# A nanobody against an arsenate reductase: side chains at the interface

The site considered here, on the arsenate reductase of *Imperialibacter*, presents two kinds of chemistry side by side. Aliphatic residues, several on strands, lie next to a helix bearing hydroxyl groups and a carboxylate. A binder must cover the nonpolar surface while replacing the hydrogen bonds that the polar groups would otherwise make with water. All structures and binding effects below are computed, and none has been tested experimentally.

Target sequence, possibly one domain of the protein: MSSLQTHSRVAIFIYSRAKVRDRKLLARAEALNVKLKKIDIDAEKLTSTHFASLASDMTVDVCDLIDPRIIEGYKISDTEGTLKLINKNPELLKTPIVVTSERVKYIGDYGDLEAIDQLFSPSVKSNL

Starting nanobody (VHH): EVKLVESGGGLVQPGGSLRLSCAASGFLFSSYTMGWYRQTPGKQRDLVADINILGDTNYGDSVKGRFTISRDNTKNTVYLQMNSLKPEDTAVYYCAARFIWIEDITYWGQGTQVTVSS

Predicted complex (target, then binder):
């Protein structure tokens, strides 16, 4: 059995189907030359492990996972409490988020999507 | 390039101890459940132990109480402390990494031989 597998073309796309903006960004992301695994947070609850990964790998406080357009000024750094809040109210998670084997990134606009191939291709980017 | 490099295998007498290490590179270690699997010839790989990014562990029934898995995220390394070794523990031991967003094992190491024999 091979000891290594290529991970280079798969991205996890975390979004809310209830958000018009997320659906538009997903439609654009599906046109990219990458394989997407889609996670609709309105249909699937994230585990505490998933949230810990998001907060840690985006180098943000857990409170920064809360969408400021929905709750302005949320400052509570209680990881378990914030996860429970998001699980009861999935729209509160700041979405969409793209996750690869090497990066976790919030997608704020179409420009972030146009760079999505660069999230998979570290050998080319190491020269810049 | 992703690498999982196992070390610490070898020959040991029954009742002895070994500590396996697996050094990882090329991926966000903090996003992966790390594990040890073992395989004897002609059989599929069996879970020995795994440890998620929060430190929660699972063990195969035959090793509970004797083996301990741990991880050091600052060194990108997962360990398996194997105590009270038995001849039945003889196998090739593989380090494995599973991206927490995907069900299947994402990466496998090359394996290290553990032989328990008098």
């Amino acid at each position: 059995m091979s000891s290594l597998q290529t991970h280079s073309r798969v991205a996890i796309f975390i979004y809310s189907r209830a958000k018009v903006r997320d659906r538009k960004l997903l439609a654009r992301a599906e046109a990219l030359n990458v394989k997407l695994k889609k996670i609709d947070i309105d249909a699937e609850k994230l585990t505490s492990t998933h949230f810990a990964s998001l907060a840690s790998d985006m180098t943000v406080d857990v409170c920064d996972l809360i969408d400021p357009r929905i709750i302005e000024g949320y400052k509570i750094s209680d990881t378990e409490g914030t996860l429970k809040l998001i699980n009861k109210n999935p729209e509160l998670l700041k979405t969409p988020i793209v996750v690869t084997s090497e990066r976790v990134k919030y997608i704020g606009d179409y420009g972030d999507l146009e760079a999505i191939d660069q999230l998979f291709s570290p050998s080319v980017k190491s020269n810049l | 390039e992703v690498k999982l490099v196992e070390s610490g295998g070898g020959l040991v007498q029954p009742g002895g101890s070994l500590r396996l290490s697996c050094a990882a590179s090329g991926f966000l270690f903090s996003s992966y459940t790390m594990g040890w699997y073992r395989q004897t010839p002609g059989k599929q790989r069996d879970l020995v132990a795994d440890i998620n990014i929060l430190g929660d562990t699972n063990y195969g029934d035959s090793v509970k109480g004797r083996f301990t898995i741990s991880r050091d995220n600052t060194k990108n390394t997962v360990y398996l402390q194997m105590n009270s070794l038995k001849p039945e523990d003889t196998a090739v031991y593989y380090c494995a990494a599973r991206f927490i967003w995907i069900e299947d094992i994402t990466y496998w190491g090359q394996g290290t031989q553990v032989t328990v024999s008098s």

Numbering is sequential along each chain and follows no antibody scheme. Target residues are labelled as such; all others belong to the binder. Each candidate is made from, and compared with, the best design so far, called the template.

## CDR1 and CDR3 around the target helix

The first candidate, S30R/S31T, replaces two CDR1 serines that hydrogen-bond to target Asp57, with Ser31 also bonding to target Ser53. Introducing the pair greatly decreases predicted affinity. The variant cannot be placed reliably, so its contacts are unknown. Larger side chains may fit poorly this close to the helix.

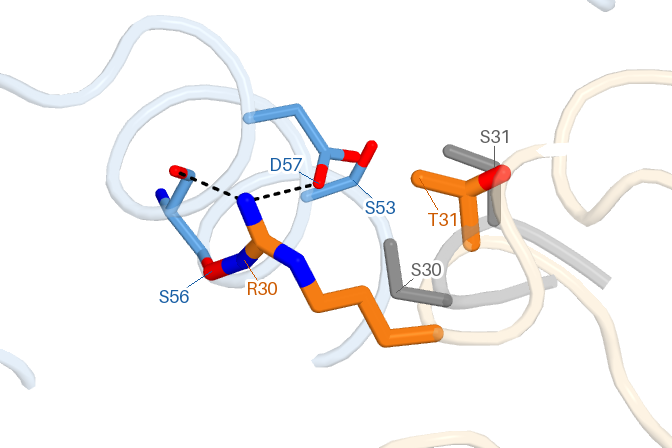
S30R/S31T, with old side chains in gray, new ones in orange, and target Ser53, Ser56 and Asp57 in blue. Each close-up shows one of several predicted models, with close polar atoms joined by dashes; a bond that most other predictions lack is treated as absent in the text.

I100T/W101Y alters CDR3. Ile100 rests on target Thr49 and His50, while Trp101 contacts target Ile12, Ile14, Ile39, Leu46, His50, Leu54 and Val99. Checked in silico, the pair looks like a major downgrade. No dependable pose emerges, but both replacements are smaller and more polar, and probably bury less nonpolar surface.

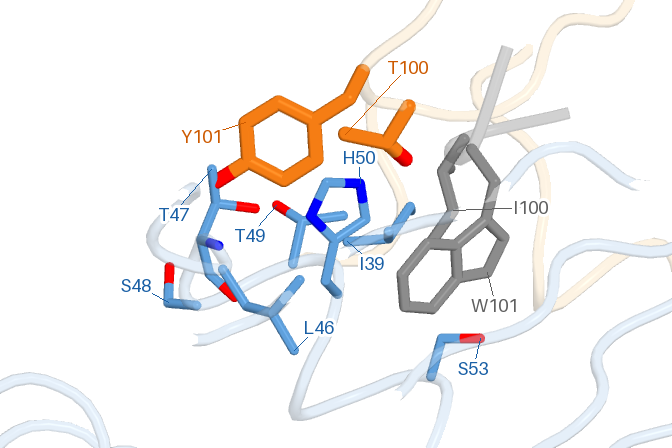
I100T/W101Y laid onto the template's pose, with target Ile39, Leu46, Thr49 and His50.

In F99N/I102L, the outgoing Phe99 lies against target Val99, Thr100 and Ser101, whereas Ile102 only grazes target Ile12 and Lys37. The predicted effect on binding is favorable, and this candidate becomes the template. Asn99 has no persistent partner, but Leu102 settles against target Val10, Ile12 and Lys37. Elsewhere, Asn52 gains a hydrogen bond to target Thr49 and the Ser30 backbone gains one to target Ser53, while Ile53 loses its packing on the helix. Leucine's shape may suit the strand surface better, although the two mutations are not tested separately.

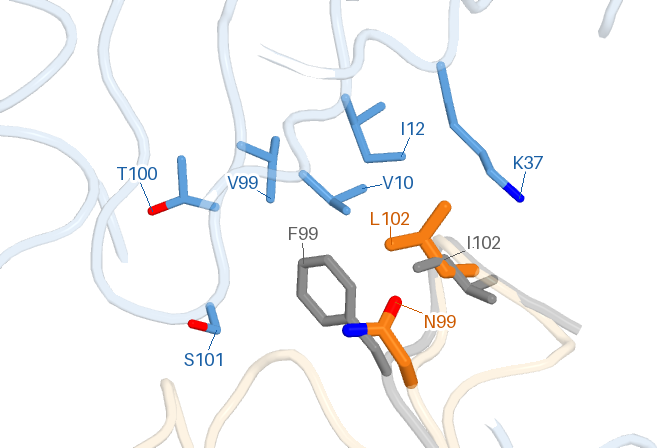
F99N/I102L with target Val10, Ile12, Lys37, Val99, Thr100 and Ser101.

F27S/S30R removes a phenylalanine that brushes target Ser101 and a serine now bonded to target Ser53 and Asp57. The variant is predicted to bind less strongly than the template. Its placement is uncertain, so no contact can be cited to explain the loss.

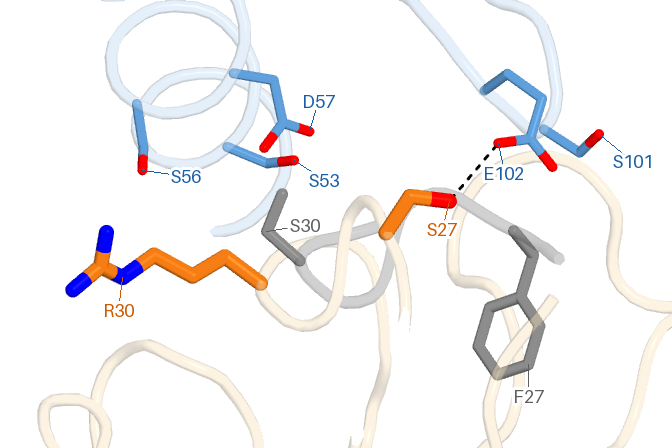
F27S/S30R with target Ser53, Asp57, Ser101 and Glu102.

Y32N/T106D changes Tyr32, which just reaches target Ser101, and Thr106, which has no lasting target contact. Introducing these mutations increases predicted affinity, and both are carried forward. Asn32 makes no steady contact, Asp106 lightly touches target Gln5, and Leu102 loses its packing against target Lys37. These contacts do not explain the gain.

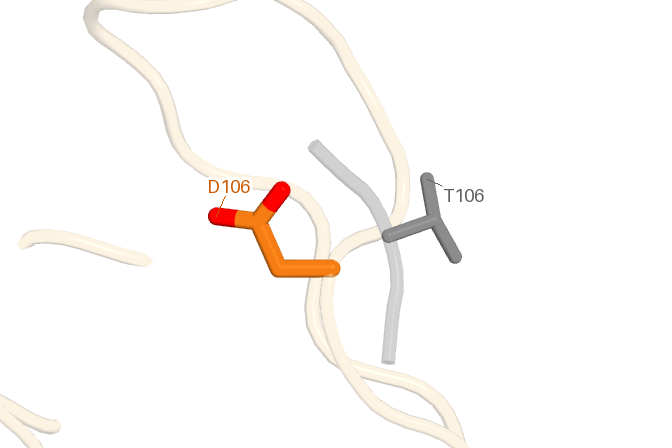
T106D, with no target residue near enough to be drawn.

## CDR2 and the flanks of the interface

S31R/L54I replaces Ser31, bonded to target Ser53 and Asp57, and the binder's Leu54, which covers target Ser48, Thr49 and Ala52. In silico, this looks like a large step backward. Arg31 forms a salt bridge with target Asp57 and bonds to the backbone of target Thr100 and Arg103, but Ile54 barely reaches the helix. The pose shifts, and Leu28 loses its backbone hydrogen bond to target Ser101 and part of its packing. The salt bridge apparently cannot compensate for the disturbed fit.

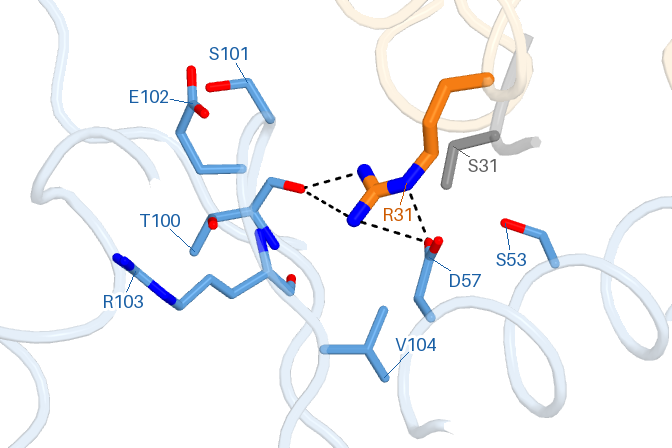
S31R with target Ser53, Asp57, Thr100 and Arg103.

L54R/Y107H changes the same leucine together with Tyr107, which leans on target Gln5. The computed effect is unfavorable for binding. Arg54 retains the helix contacts and adds a salt bridge to target Glu80, His107 lies against target Leu4, and Trp101 loses a backbone hydrogen bond to target Lys37. A surface ion pair often gains little once desolvation is paid for, which may apply here.

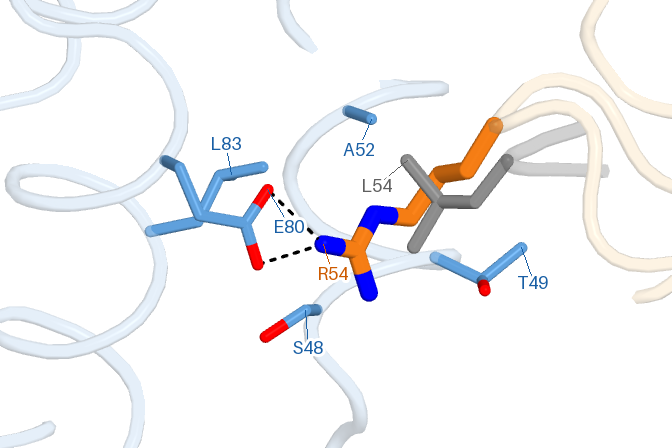
L54R with target Ser48, Thr49, Ala52, Glu80 and Leu83.

L54S/Y107S places serine at both positions, opposite the target helix and target Gln5 respectively. This variant is expected to bind far less strongly than the template. Ser54 only skims target Thr49, and Ser107 has no stable partner. The binder shifts, gaining some contacts but losing the bonds from Ser30 and Ser31 to target Ser53. Serine is probably too short to sustain the packing on these flanks.

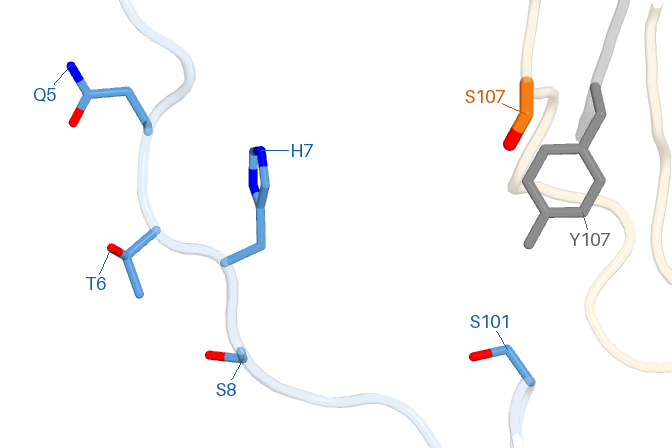
Y107S with target Gln5, His7 and Ser101.

## CDR3 and the nonpolar patch

I100Y/W101Y substitutes tyrosine for both the isoleucine on target Thr49 and His50 and the tryptophan among the target's aliphatic residues. Introducing the tyrosines sharply lowers predicted affinity, and the complex cannot be modelled with confidence. Aromatic character alone seems insufficient: a phenol may be too bulky at position 100, or too small and polar at 101.

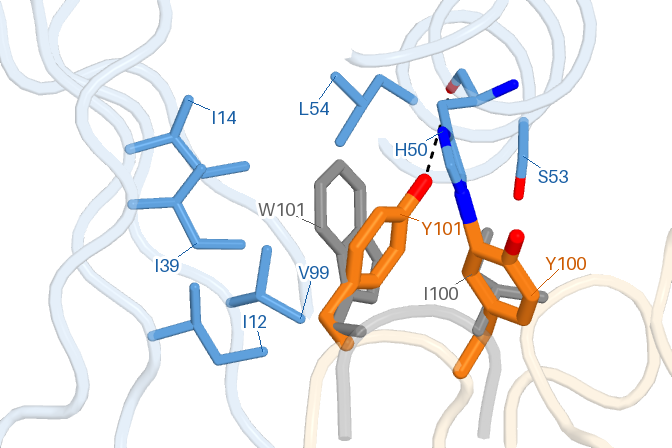
I100Y/W101Y with target Ile12, Ile14, Ile39, His50, Leu54 and Val99.

I100Q/D106H keeps the tryptophan but replaces Ile100, whose backbone also bonds to target His50, and Asp106, at the edge of target Gln5. Checked computationally, it looks like a severe downgrade. The new contacts are unresolved, though glutamine's flexible amide is plausibly a poor substitute for a compact hydrocarbon.

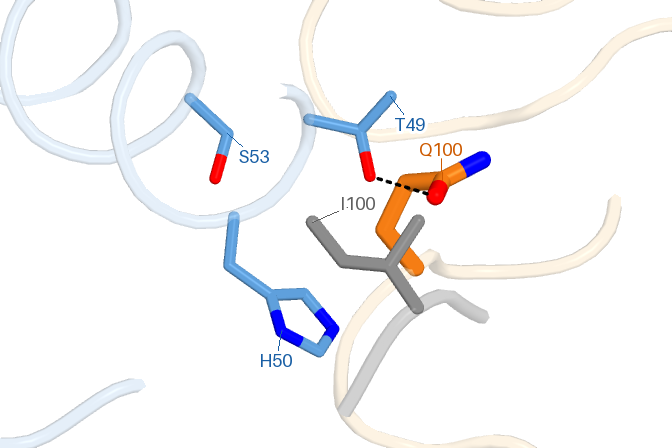
I100Q with target Thr49, His50 and Ser53.

I100H/D106L puts an imidazole in place of the isoleucine on target His50, and leucine in place of the aspartate near target Gln5. The predicted effect is strongly unfavorable, again without a trustworthy pose. A preference for isoleucine would fit every variant at position 100, although losing Asp106 may also contribute.

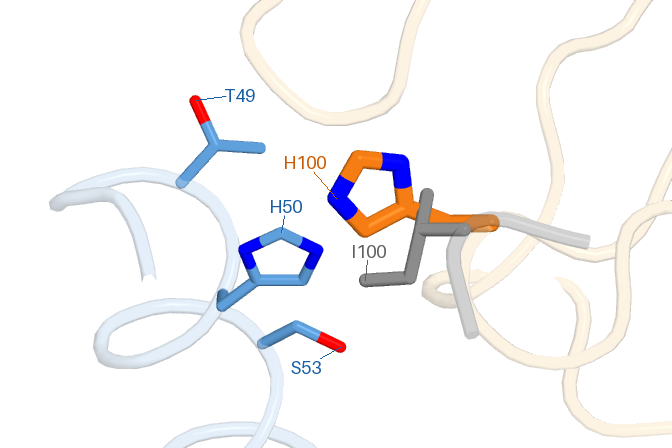
I100H with target Thr49, His50 and Ser53.

W101Q/Y107L removes the indole from the nonpolar patch and the phenol from target Gln5. The variant's modelled binding is much weaker than the template's, and its orientation is undetermined. Because Ile100 is intact here, the result suggests that the tryptophan matters in its own right, with the caveat that Tyr107 changes too.

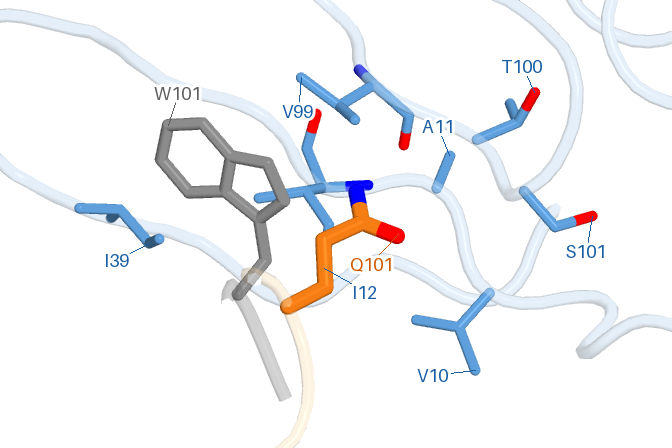
W101Q laid onto the template's pose, with target Val10, Ile12, Ile39 and Val99.

## CDR1, CDR2 and the polar helix face

S30T/N52Y alters Ser30, bonded to target Ser53 and Asp57, and Asn52, bonded to target Thr49. Introducing the pair greatly reduces computed affinity. Thr30 preserves the serine's bonds and adds one to target Ser56, but Tyr52 hardly touches target Thr49. Leu54 loses its packing on that threonine, and Leu28 and Trp101 lose their backbone bonds. The bulky tyrosine is the likelier cause, though it is not isolated.

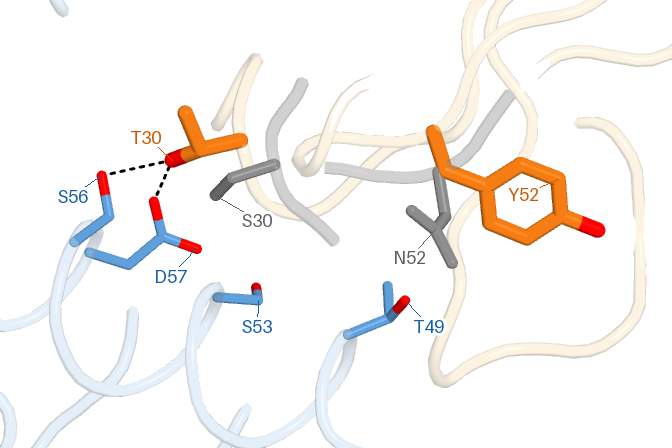
S30T/N52Y with target Thr49, Ser53, Ser56 and Asp57.

F27S/S30R is now made on the template that includes Y32N/T106D. Here Phe27 grazes target His7 and Ser101, and Ser30 bonds to target Ser53 and Asp57. In silico, the pair looks like a downgrade. In a shifted pose, Ser27 has no steady contact and Arg30 merely brushes target Ser56, forming no salt bridge. Leu28 and Ser31 lose their bonds to target Ser101 and Ser53 respectively, consistent with limited room for arginine.

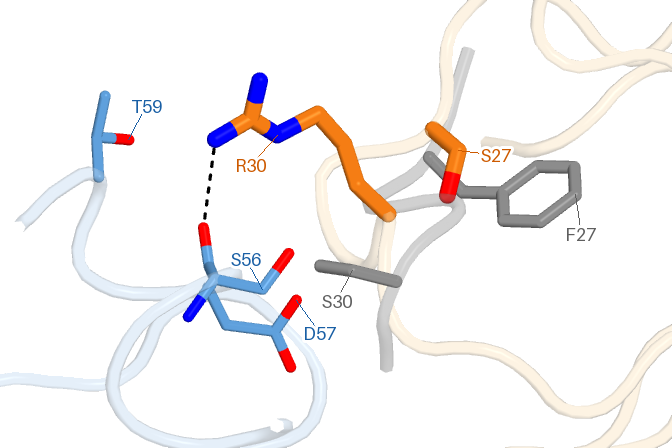
F27S/S30R with the template laid onto the new pose, beside target Ser56, Asp57 and Thr59.

F27Y/S31E adds a hydroxyl to the lightly engaged Phe27 and replaces Ser31, a partner of target Ser53 and Asp57. The effect on predicted binding is highly unfavorable. Tyr27 gains packing against target Glu102 and Pro122, but Glu31 brings a negative charge close to target Asp57. The Leu28 backbone bond and the Tyr107 contact with target Gln5 also disappear. Repulsion between the carboxylates is a likely contributor.

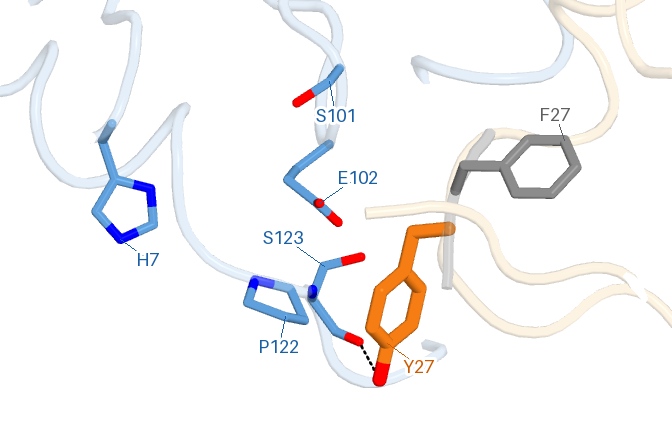
F27Y with target His7, Ser101, Glu102 and Pro122.

L28S/Y107Q replaces Leu28, which lies against target Asp57, Ser101, Glu102 and Arg103, and Tyr107, on target Gln5. The variant is predicted to bind more weakly than the template. The pose moves, Ser28 hydrogen-bonds to target Asp57, and Gln107 finds no lasting partner. The new bond probably does not repay the lost packing.

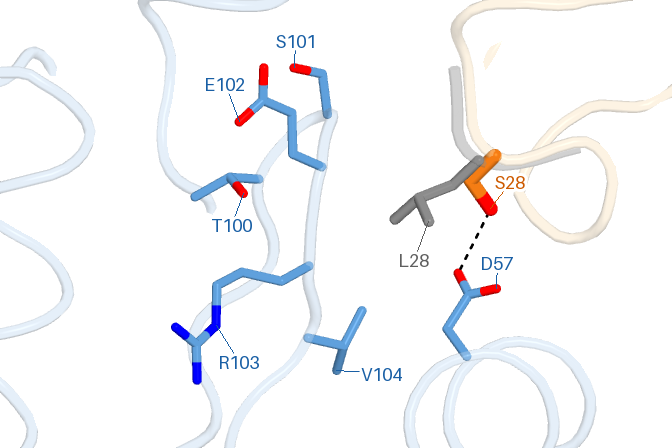
L28S with target Asp57, Ser101, Glu102 and Arg103.

S30G/R98K removes the serine side chain that bonds to target Asp57 and exchanges Arg98, which has no steady target contact. Introducing these mutations raises predicted affinity, and the candidate becomes the template. Gly30 bonds through its backbone to target Ser53 and Asp57, while Lys98 remains unengaged. Ser31 gains a backbone bond to target Asp57, Ile53 meets target Ser56, and Leu102 reaches target Ser101, although Leu28, Ile100 and Trp101 lose their backbone bonds. Glycine may let CDR1 sit closer to the helix, but an indirect effect of Lys98 cannot be excluded.

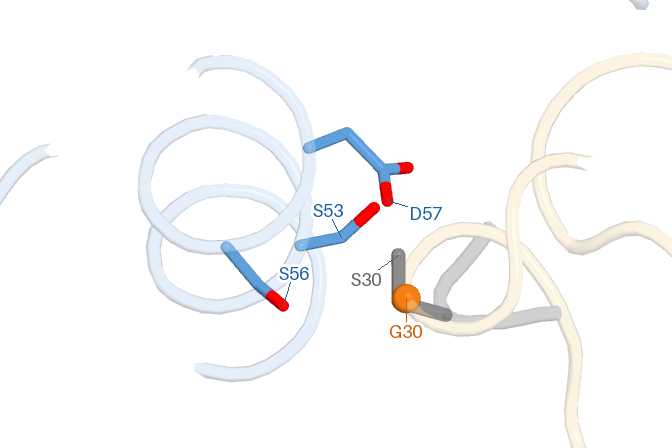
S30G with target Ser53, Ser56 and Asp57.

L28Y/N52S enlarges the residue lying between target Asp57 and Arg103 and shortens the one bonded to target Thr49. Checked in silico, it looks like a substantial downgrade. With no reliable pose, crowding at position 28 and a lost hydrogen bond at 52 remain conjectures.

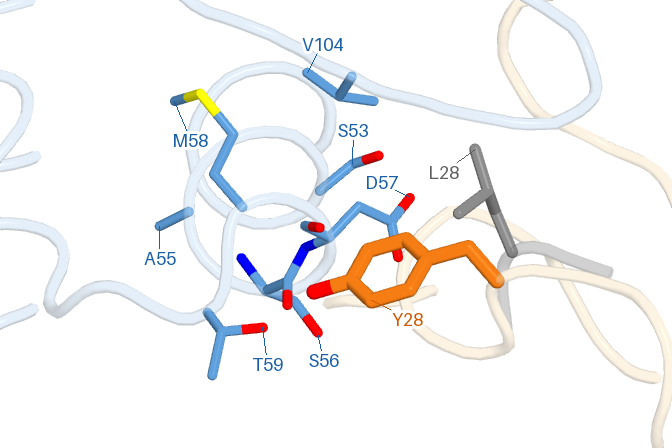
L28Y laid onto the template's pose, with target Ser56, Asp57, Met58 and Val104.

## The assembled interface

The best design overall carries S30G/Y32N/R98K/F99N/I102L/T106D. It is predicted to bind far better than the starting nanobody, and its interface is modelled with confidence.

Final sequence: EVKLVESGGGLVQPGGSLRLSCAASGFLFGSNTMGWYRQTPGKQRDLVADINILGDTNYGDSVKGRFTISRDNTKNTVYLQMNSLKPEDTAVYYCAAKNIWLEDIDYWGQGTQVTVSS

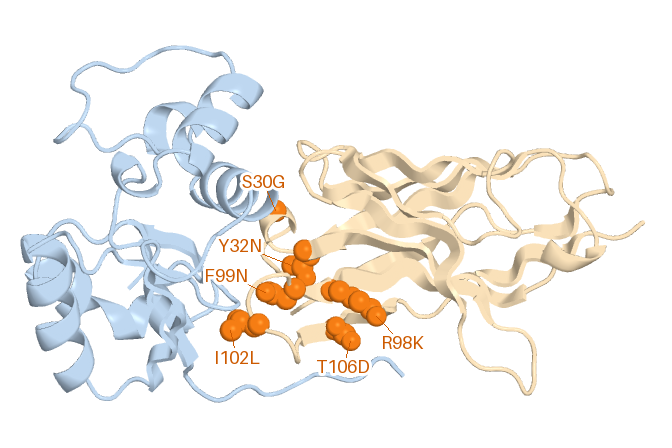
The final complex, with the target in pale blue, the binder in pale orange and side chains that differ from the start as orange spheres.

Because mutations come in pairs, preferences at single positions are inferences. The predictions favor a hydrophobic CDR3 segment: Ile100 against target His50, the large indole of Trp101 across the aliphatic patch, and Leu102 beside target Ile12. An aromatic residue at position 99 appears dispensable.

Along the helix they favor small residues that hydrogen-bond at close range, with Gly30 and Ser31 facing target Ser53 and Asp57, and Asn52 facing target Thr49. Leu28, Ile53 and Leu54 supply the surrounding aliphatic packing. Tyr107 is not a main contact in the final model, but every candidate replacing it fares worse.

The predictions disfavor larger side chains at positions 30 and 31, a negative charge beside target Asp57, polar replacements for Ile100 or Trp101, and changes in size or shape at Leu28, Asn52 or Leu54. On this surface, they favor preserving a close fit over adding a salt bridge.